Designing a nanobody against UPF0102 protein A2390_00830

How does a binder grip a surface where oily side chains lie among charged ones? This site on UPF0102 protein A2390_00830, from Candidatus Liptonbacteria, mixes leucines and valines with lysines and glutamates across helix, strand and loop. Covering nonpolar groups is generally favorable, while taking water away from charges has a cost. All structures and binding effects here are computed, not measured.

Target sequence: MAFHLKIGKLGEELACGYLKESGYKLVERNWGKKFGEIDIIAINTSKILVFVEVKTIKVYAKSFGDNSANLLISPEDNLTKAKLIKLKKICEFYANLHPELVKDAGWRIDLVAVVVNEKKVKVRHYKNIGI

Starting nanobody: QVQLVESGGGLAKPGGSLRLSCVATGTDGGVNVMGWYRQAPGKDRELVAEIYRSGFMNYADSVKGRFTISRDDAKNAVYLQMSDLKSEDTAVYYCNIIIFRLRGLIYNISDYWGQGTRVTVSS

In silico complex, binder last:
């Protein structure tokens, strides 16, 4: 029954749930300009402004074991250099528009991967991927 | 204890309309996916329509253009507006909700079903 779900359509919602449970305060979602879009904008428990890119990743158990799924989830495998450059530009644009949110704590870019195999949905959080 | 209360079924003529409603209680939070399935006599239960919290909607090909799904998250309700009804739409219609609950880094998936509301389309 649940296997027919379009998990890719749920990825951002599940990432938001994870961030809230982790103590993040959500500021905005799907914020964009012509040159890019930011999936989630949040403030962590240390008051750092965090821009979150969300990826939904399906791992087919017949092709890969659970250990192989862990090896396939890295920032380099989920974000091209070109995508990261575009993401940095739009995040910097937002940060310049909102100095009250940046203050002394600064800002960073994170990746949240929502990883789906046959029977599990796992969340992986990669902090500070722009550096 | 999650409970689903369906309403709006009944008898319709071909070309007619019905609106199904389903209200969920006891969910302790948001519902990720809400939807309607149907089971005709002698057939397997099949998806009719589902709606994601984001607003994304998925319809069975047999009902596209005739049925419209919607949700009201304040009421935890899902609706199915059925128009241009055909005899092939005769079935018991079941409300379904799906909730993802995070525990650590793993989401547990729970699904819940209504008891069904009968829709009969007869000439």
């Amino acid at each position: 029954m649940a296997f027919h779900l379009k998990i890719g359509k749920l990825g951002e919602e599940l990432a938001c749930g994870y961030l809230k449970e982790s103590g993040y305060k959500l500021v905005e979602r799907n914020w964009g300009k012509k040159f890019g879009e930011i999936d989630i904008i949040a403030i962590n428990t240390s008051k750092i402004l965090v821009f979150v890119e969300v990826k939904t990743i399906k791992v087919y158990a017949k092709s890969f074991g659970d250990n192989s799924a862990n090896l396939l989830i890295s920032p380099e495998d989920n974000l091209t250099k070109a995508k990261l450059i575009k993401l940095k530009k739009i995040c910097e644009f937002y940060a310049n528009l909102h100095p009250e949110l940046v203050k002394d704590a600064g800002w960073r870019i994170d990746l949240v991967a929502v990883v789906v195999n046959e029977k599990k949905v796992k969340v992986r959080h990669y902090k500070n991927i722009g550096i | 204890q999650v409970q689903l209360v369906e309403s709006g079924g009944g008898l319709a003529k071909p070309g007619g309309s019905l609106r199904l409603s389903c209200v969920a209680t006891g969910t302790d939070g948001g519902v990720n996916v809400m939807g309607w399935y149907r089971q005709a006599p002698g057939k397997d239960r099949e998806l009719v329509a589902e709606i994601y919290r984001s607003g994304f909607m998925n319809y069975a090909d047999s009902v596209k253009g005739r049925f419209t799904i919607s949700r009201d998250d304040a009421k935890n309700a899902v609706y199915l507006q059925m128009s241009d009804l055909k005899s092939e739409d005769t079935a018991v219609y079941y409300c379904n909700i799906i909730i993802f609950r995070l525990r650590g880094l793993i989401y547990n998936i729970s699904d819940y079903w209504g008891q069904g509301t009968r829709v009969t389309v007869s000439s």

Numbering is sequential along each chain. Residues belong to the nanobody unless marked as the target's. Each trial alters the template, the best design so far, and is compared with it.

Trial 1. Q: What comes of isoleucine in place of Leu105 and threonine in place of Tyr107, both in CDR3? A: Predicted binding is far weaker, and the template stays. The original residues cover target Leu14 and Tyr18 and form backbone hydrogen bonds with target Val121 and Val123. The variant cannot be placed reliably, perhaps because threonine is too small to replace the ring.

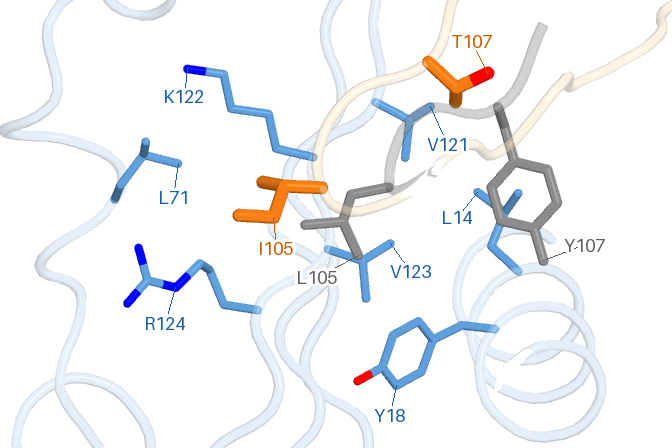
Isoleucine at 105 and threonine at 107, with old side chains gray, new ones orange, and target residues including Leu14, Tyr18 and Val123 blue. These views use one predicted model apiece and draw its polar contacts as dashes; the description keeps to bonds found in a majority of the models.

Trial 2. Q: What about lysine in place of Asn32 in CDR1, with glycine, phenylalanine and proline in place of CDR3's Leu105, Tyr107 and Ile109? A: Predicted affinity falls, so none is kept. Position 32 loses its hydrogen bond to target Glu13, and glycine gives up packing against target Tyr18. Phenylalanine still packs but lacks the hydroxyl that bonds to the backbone of target Leu14 and Tyr18. New contacts, including proline's with target Phe3, apparently do not compensate.

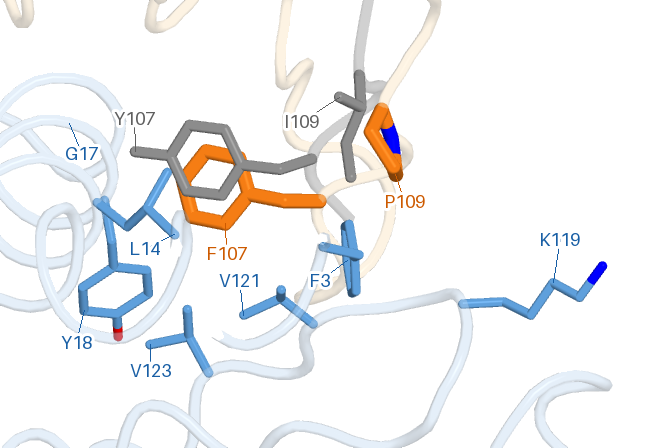
Phenylalanine at 107 and proline at 109, with target Phe3, Leu14 and Tyr18.

Trial 3. Q: How do glycine in place of Ser54 in CDR2 and glutamate in place of Asp111 in CDR3 fare? A: They are predicted to stabilize the complex and enter the template. Position 54 trades a faint contact with target Lys9 for one with target Glu13, while 111 still grazes target Met1. Framework Tyr37 loses its hydrogen bond to target His4. These contacts do not explain the gain.

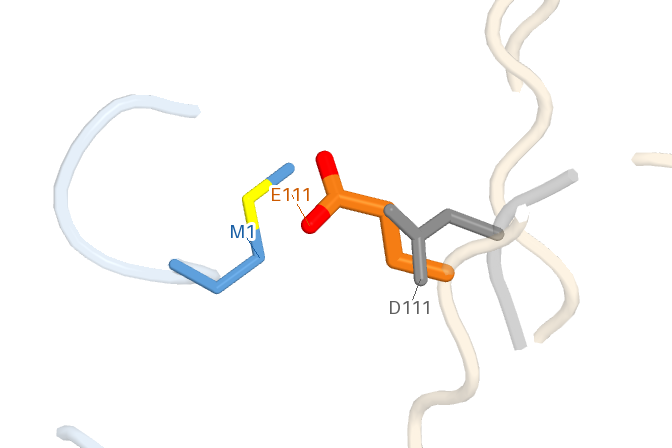
Glutamate at 111, with target Met1.

Trial 4. Q: What follows from threonine, isoleucine, isoleucine and lysine in place of CDR3's Ile98, Leu102, Asn108 and Ile109? A: The variant is inferior by the score and is dropped. Ile102 preserves leucine's contacts and Lys109 reaches target Met1, but position 98 and Phe100 both lose hold of target Leu5. Uncovering that leucine may be the cost.

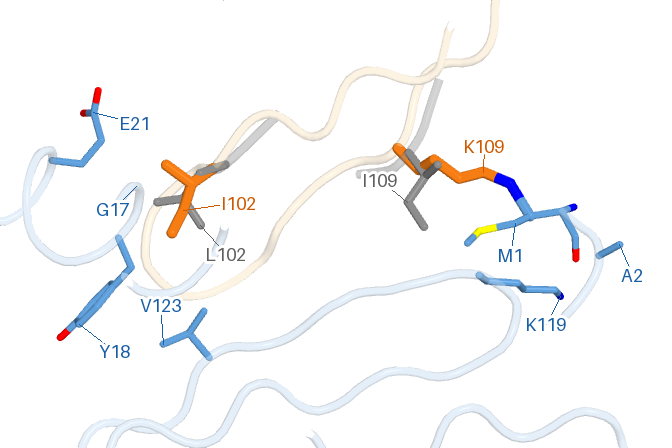
Isoleucine at 102 and lysine at 109, with target Met1, Tyr18 and Glu21.

Trial 5. Q: What do methionine in place of Asn32 and phenylalanine in place of Leu102 do? A: Predicted affinity falls sharply, and the template stands. Methionine adds packing against target Leu10, Glu13 and Leu14, while phenylalanine meets target Tyr18 and Glu21 as leucine does. The contacts leave the loss unexplained.

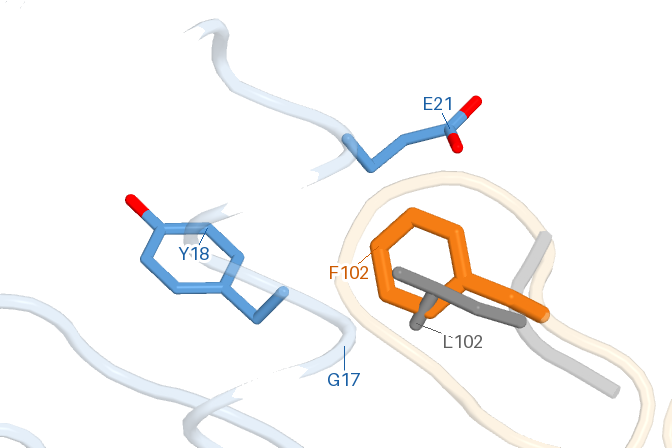
Phenylalanine at 102, with target Gly17, Tyr18 and Glu21.

Trial 6. Q: What about glutamate in place of Tyr107 and leucine in place of Asn108? A: The pair is predicted to destabilize the complex greatly and is discarded. No dependable binding geometry emerges. Asn108 only brushes target Lys120, so the likelier cause is a charge where the ring lay against target Leu14, Val121 and Val123.

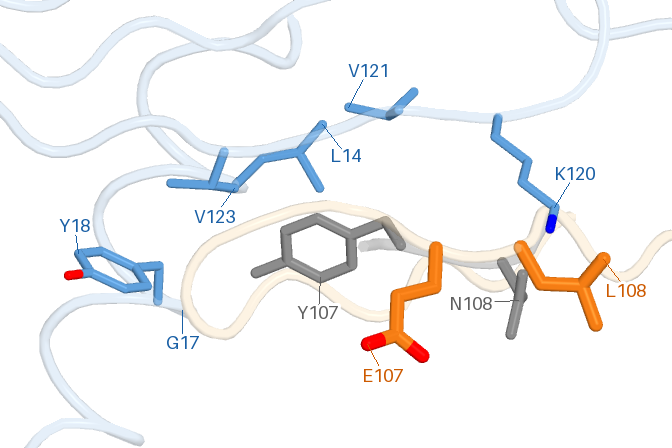
Glutamate at 107 and leucine at 108, overlaid on the template's pose, with target Leu14, Lys120 and Val121.

Trial 7. Q: How do histidine in place of CDR2's Phe56 and alanine in place of Leu102 fare? A: Predicted binding is much weaker, and neither is kept. Phe56 lies against target Lys6 and Lys9, and Leu102 against target Tyr18 and Glu21. Both replacements offer less nonpolar surface, which may explain why the variant's placement is uncertain.

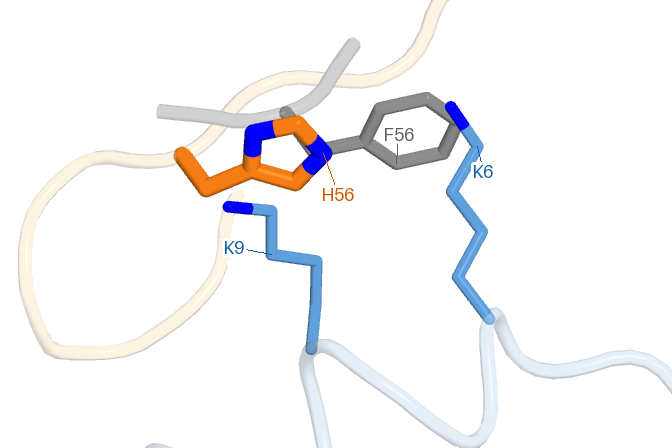
Histidine at 56, with target Lys6 and Lys9.

Trial 8. Q: What comes of arginine in place of Gly29 in CDR1 and lysine in place of Arg53 in CDR2? A: Predicted affinity rises, and both join the template. Position 29 still has no lasting partner, and lysine rests against target Glu13 as arginine did. Ile109 gains packing with target Met1, but the cause of the improvement is unclear.

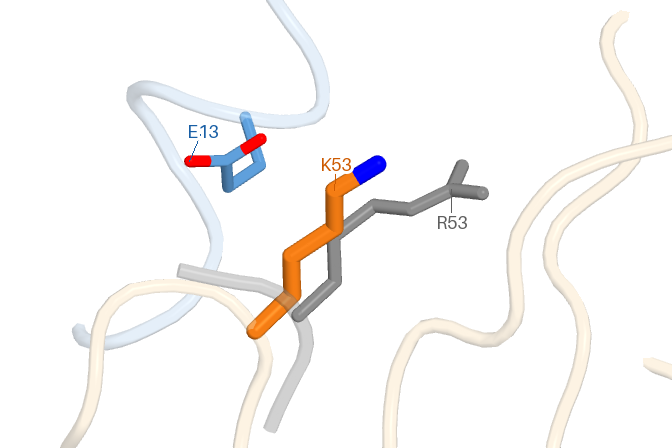
Lysine at 53, with target Glu13.

Trial 9. Q: What about tryptophan, leucine, phenylalanine and isoleucine in place of Val33, Glu50, Ile98 and Tyr107, across all three CDRs? A: The variant is far inferior by the score and is set aside. It has no trustworthy docked arrangement. Val33 and Ile98 both touch target Leu5, where larger rings may crowd. The changes also remove Tyr107's ring and Glu50's means of hydrogen bonding to target His4.

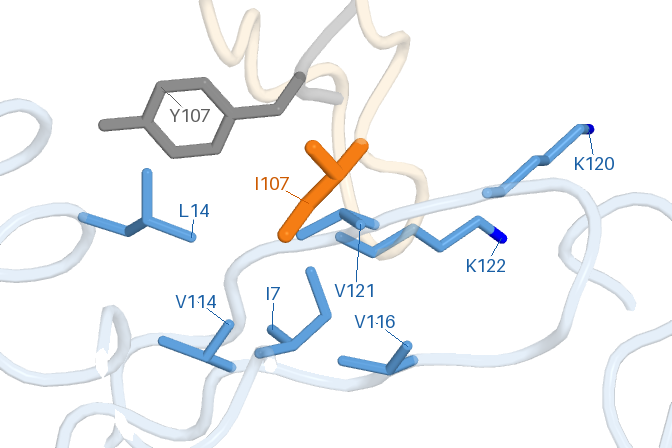
Isoleucine at 107, overlaid on the template's pose, with target Ile7, Leu14 and Val121.

Trial 10. Q: What do threonine in place of Ile106 and tyrosine in place of Asn108 do in CDR3? A: Predicted binding is essentially unchanged, so the template stays. Position 106 still skims target Val121 and Lys122, and 108 has no persistent contact in either form.

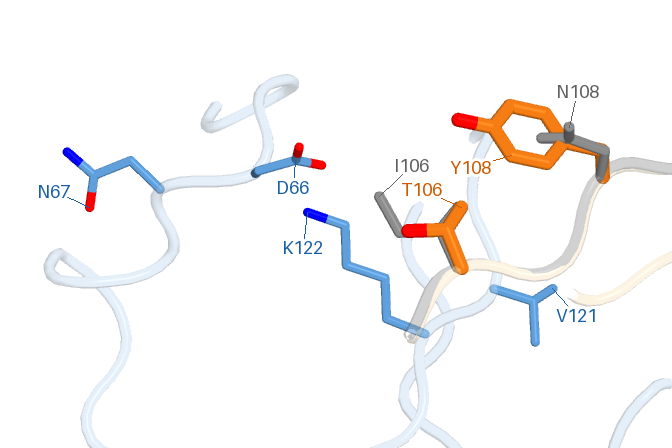
Threonine at 106 and tyrosine at 108, with target Val121 and Lys122.

Trial 11. Q: What follows from arginine in place of CDR2's Tyr52 and tyrosine in place of CDR3's Phe100? A: Predicted affinity falls steeply, and both are dropped. Tyr52 bonds to the backbone of target Lys6 and lies against target Lys6, Lys9 and Leu10. Phe100 sits among target Leu5, Ile7, Leu10 and Leu14. Added polarity may suit these spots poorly, though the variant's contacts cannot be assigned.

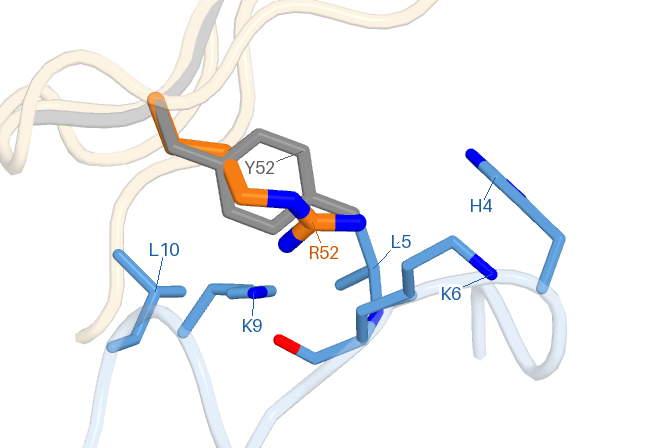
Arginine at 52, overlaid on the template's pose, with target Lys6, Lys9 and Leu10.

Trial 12. Q: How do aspartate in place of CDR2's Glu50 and tyrosine in place of Leu105 fare? A: They are predicted to destabilize the complex and are not kept. The shorter acid loses the hydrogen bond to target His4. Tyrosine keeps the backbone bond to target Val123 but loses packing with target Tyr18, suggesting that leucine fits better. Lys53 meanwhile gains a salt bridge to target Glu13.

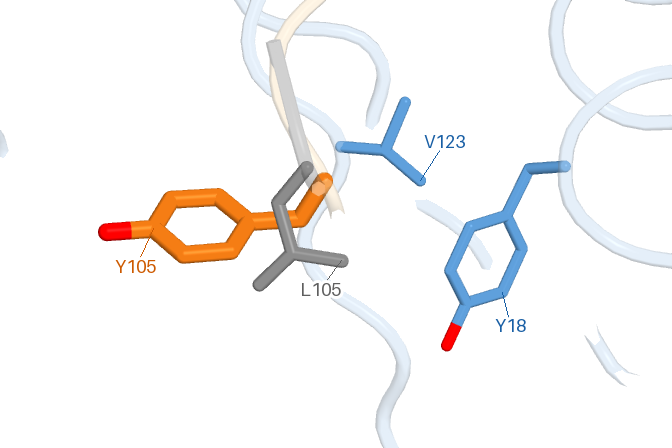
Tyrosine at 105, with target Tyr18 and Val123.

Trial 13. Q: What about tyrosine and arginine in place of CDR1's Asn32 and Met34, with threonine and proline in place of Ile106 and Ile109? A: Predicted binding is stronger, and all four enter the template. Position 32 moves from target Leu10 to target Glu13 and Leu14. Thr106 settles against target Lys120, Pro109 adds target Lys119, and Arg34 has no stable partner. The broader packing may help, as may a new hydrogen bond from Gly54's backbone to target Glu13, but no single change can be credited.

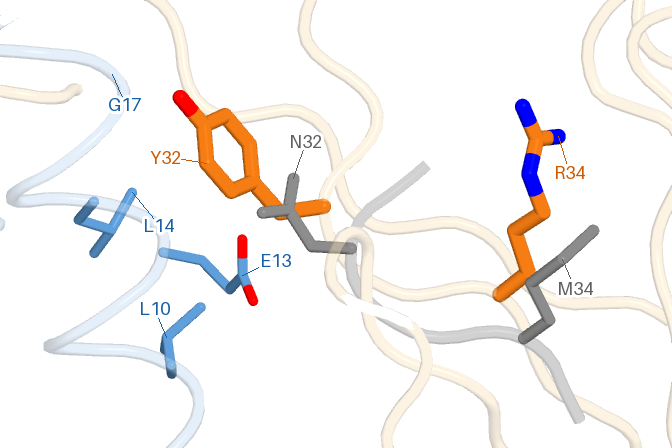
Tyrosine at 32 and arginine at 34, with target Leu10, Glu13 and Leu14.

Trial 14. Q: What comes of lysine in place of Tyr32 and phenylalanine in place of Tyr107? A: Predicted affinity falls, and the template holds. Lysine gives up packing with target Glu13 and Leu14, while phenylalanine forfeits the hydroxyl's bonds to the target helix. The nanobody shifts, and Tyr52 and Gly54 lose hydrogen bonds too. Either change could be responsible.

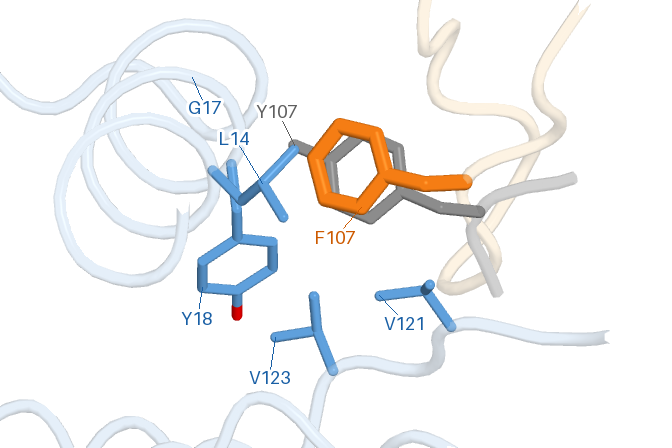
Phenylalanine at 107, with target Leu14, Tyr18, Val121 and Val123.

Trial 15. Q: What do aspartate in place of Tyr32 and proline in place of Thr106 do? A: Predicted binding is far weaker, so both are discarded. The model finds no convincing fit. Aspartate may be repelled by target Glu13, where the ring rested, and proline may distort CDR3 where threonine met target Lys120.

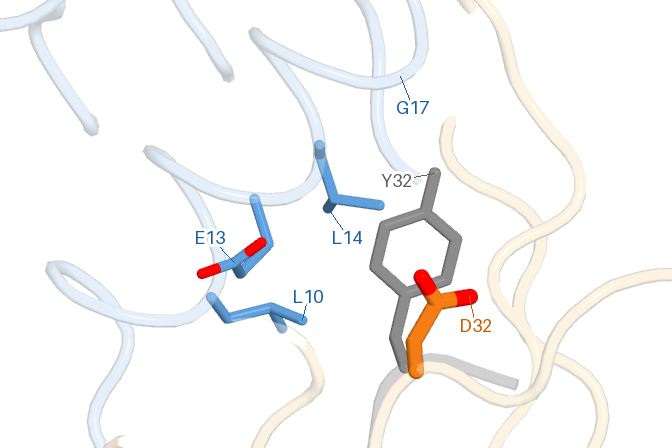
Aspartate at 32, overlaid on the template's pose, with target Glu13 and Leu14.

Trial 16. Q: How do methionine, aspartate and two phenylalanines fare in place of Ile98, Leu102, Leu105 and Tyr107? A: They are predicted to destabilize the complex severely, and the template stays. The original four cover target Leu5, Leu14 and Tyr18, whereas the variant's position is unresolved. A plausible contributor is Asp102 bringing like charge toward target Glu21.

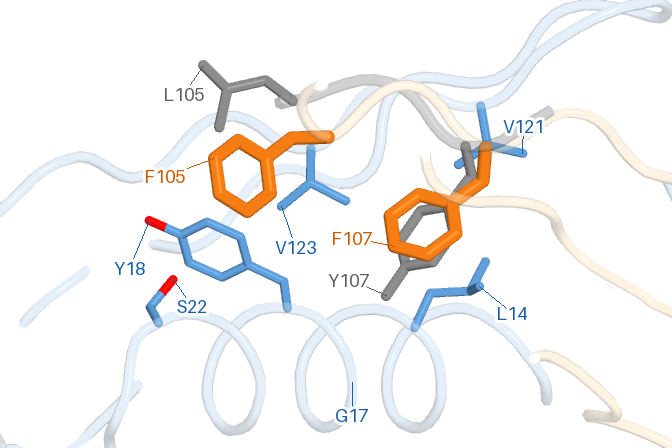
Phenylalanines at 105 and 107, with target Leu14, Tyr18 and Val123.

Trial 17. Q: What about tryptophan, tyrosine, arginine and tryptophan in place of Tyr52, Phe100, Leu102 and Leu105? A: The variant is greatly inferior by the score and is dropped. The original residues line the target helix from Lys6 to Glu21. Every replacement is larger, so crowding is possible, but no reliable model of the complex shows it.

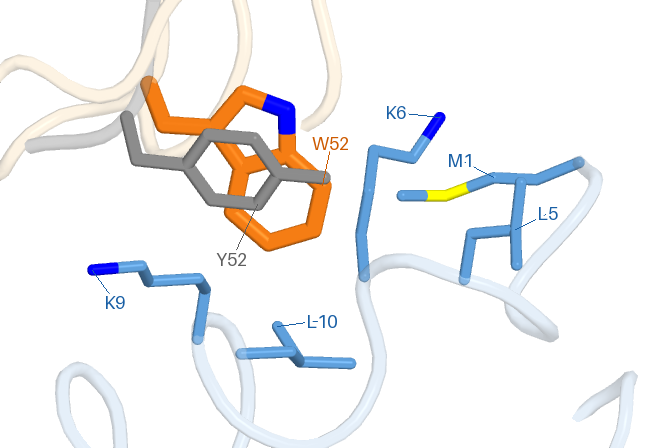
Tryptophan at 52, with target Lys6, Lys9 and Leu10.

Trial 18. Q: What follows from glycine in place of CDR1's Asp28, with serine, aspartate and tyrosine in place of Glu50, Lys53 and Asn108? A: Predicted affinity rises, and all four are carried forward. Gly28 and Ser50 have no regular partners, and Asp53 only grazes target Glu13, where lysine packed. Tyr108 turns a light touch on target Lys120 into packing, while Val31 takes over target Glu13 and Leu14 from Tyr32. The gain may reflect this combined rearrangement.

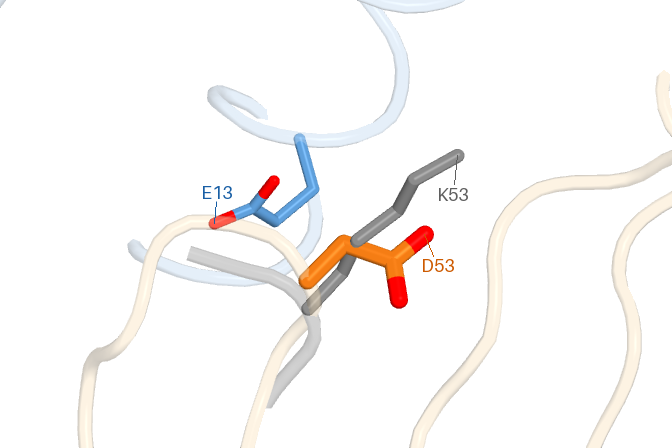
Aspartate at 53, with target Glu13.

The design from trial 18 is the best overall, with predicted binding far stronger than the starting nanobody's. It carries Gly28, Arg29, Tyr32, Arg34, Ser50, Asp53, Gly54, Thr106, Tyr108, Pro109 and Glu111.

Final sequence: QVQLVESGGGLAKPGGSLRLSCVATGTGRGVYVRGWYRQAPGKDRELVASIYDGGFMNYADSVKGRFTISRDDAKNAVYLQMSDLKSEDTAVYYCNIIIFRLRGLTYYPSEYWGQGTRVTVSS

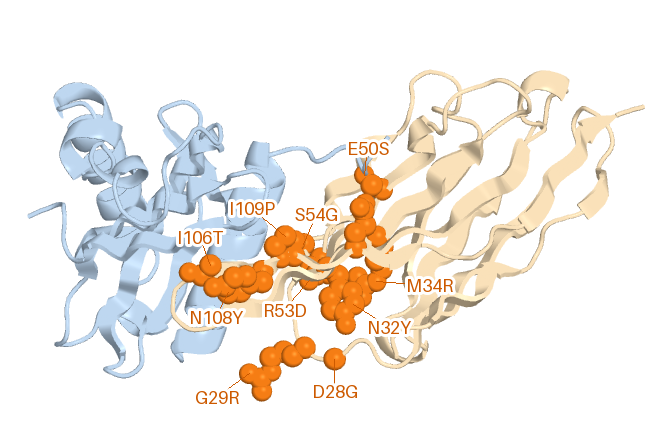
The whole final complex, with the target pale blue, the nanobody pale orange, and side chains that differ from the start as orange spheres.

What does this target want? The predictions favor keeping a largely nonpolar CDR3 core: Ile98, helped by Val33, on target Leu5; Phe100 on target Leu10, Leu14 and Val121; and leucines at 102 and 105 on target Tyr18. Tyrosine at 107 supplies both a ring for packing and a hydroxyl for the target helix's backbone, while the main chain at 105 and 107 pairs with the target strand. In CDR2, they favor Tyr52 and Phe56 along target Lys6 and Lys9, whose long carbon chains can support aromatic rings.

The predicted gains come from changes around this core. In the final model, Arg29 forms a salt bridge with target Glu21, Gly54's backbone bonds to target Glu13, and Thr106, Tyr108 and Pro109 cover target Lys119 and Lys120. Glu50 and a positive charge at 53 appear dispensable.

The predictions disfavor variants that add charge to the core, reshape its side chains, remove Tyr107's hydroxyl or put a charge at 32. Because every trial combines changes, each of these preferences remains an inference.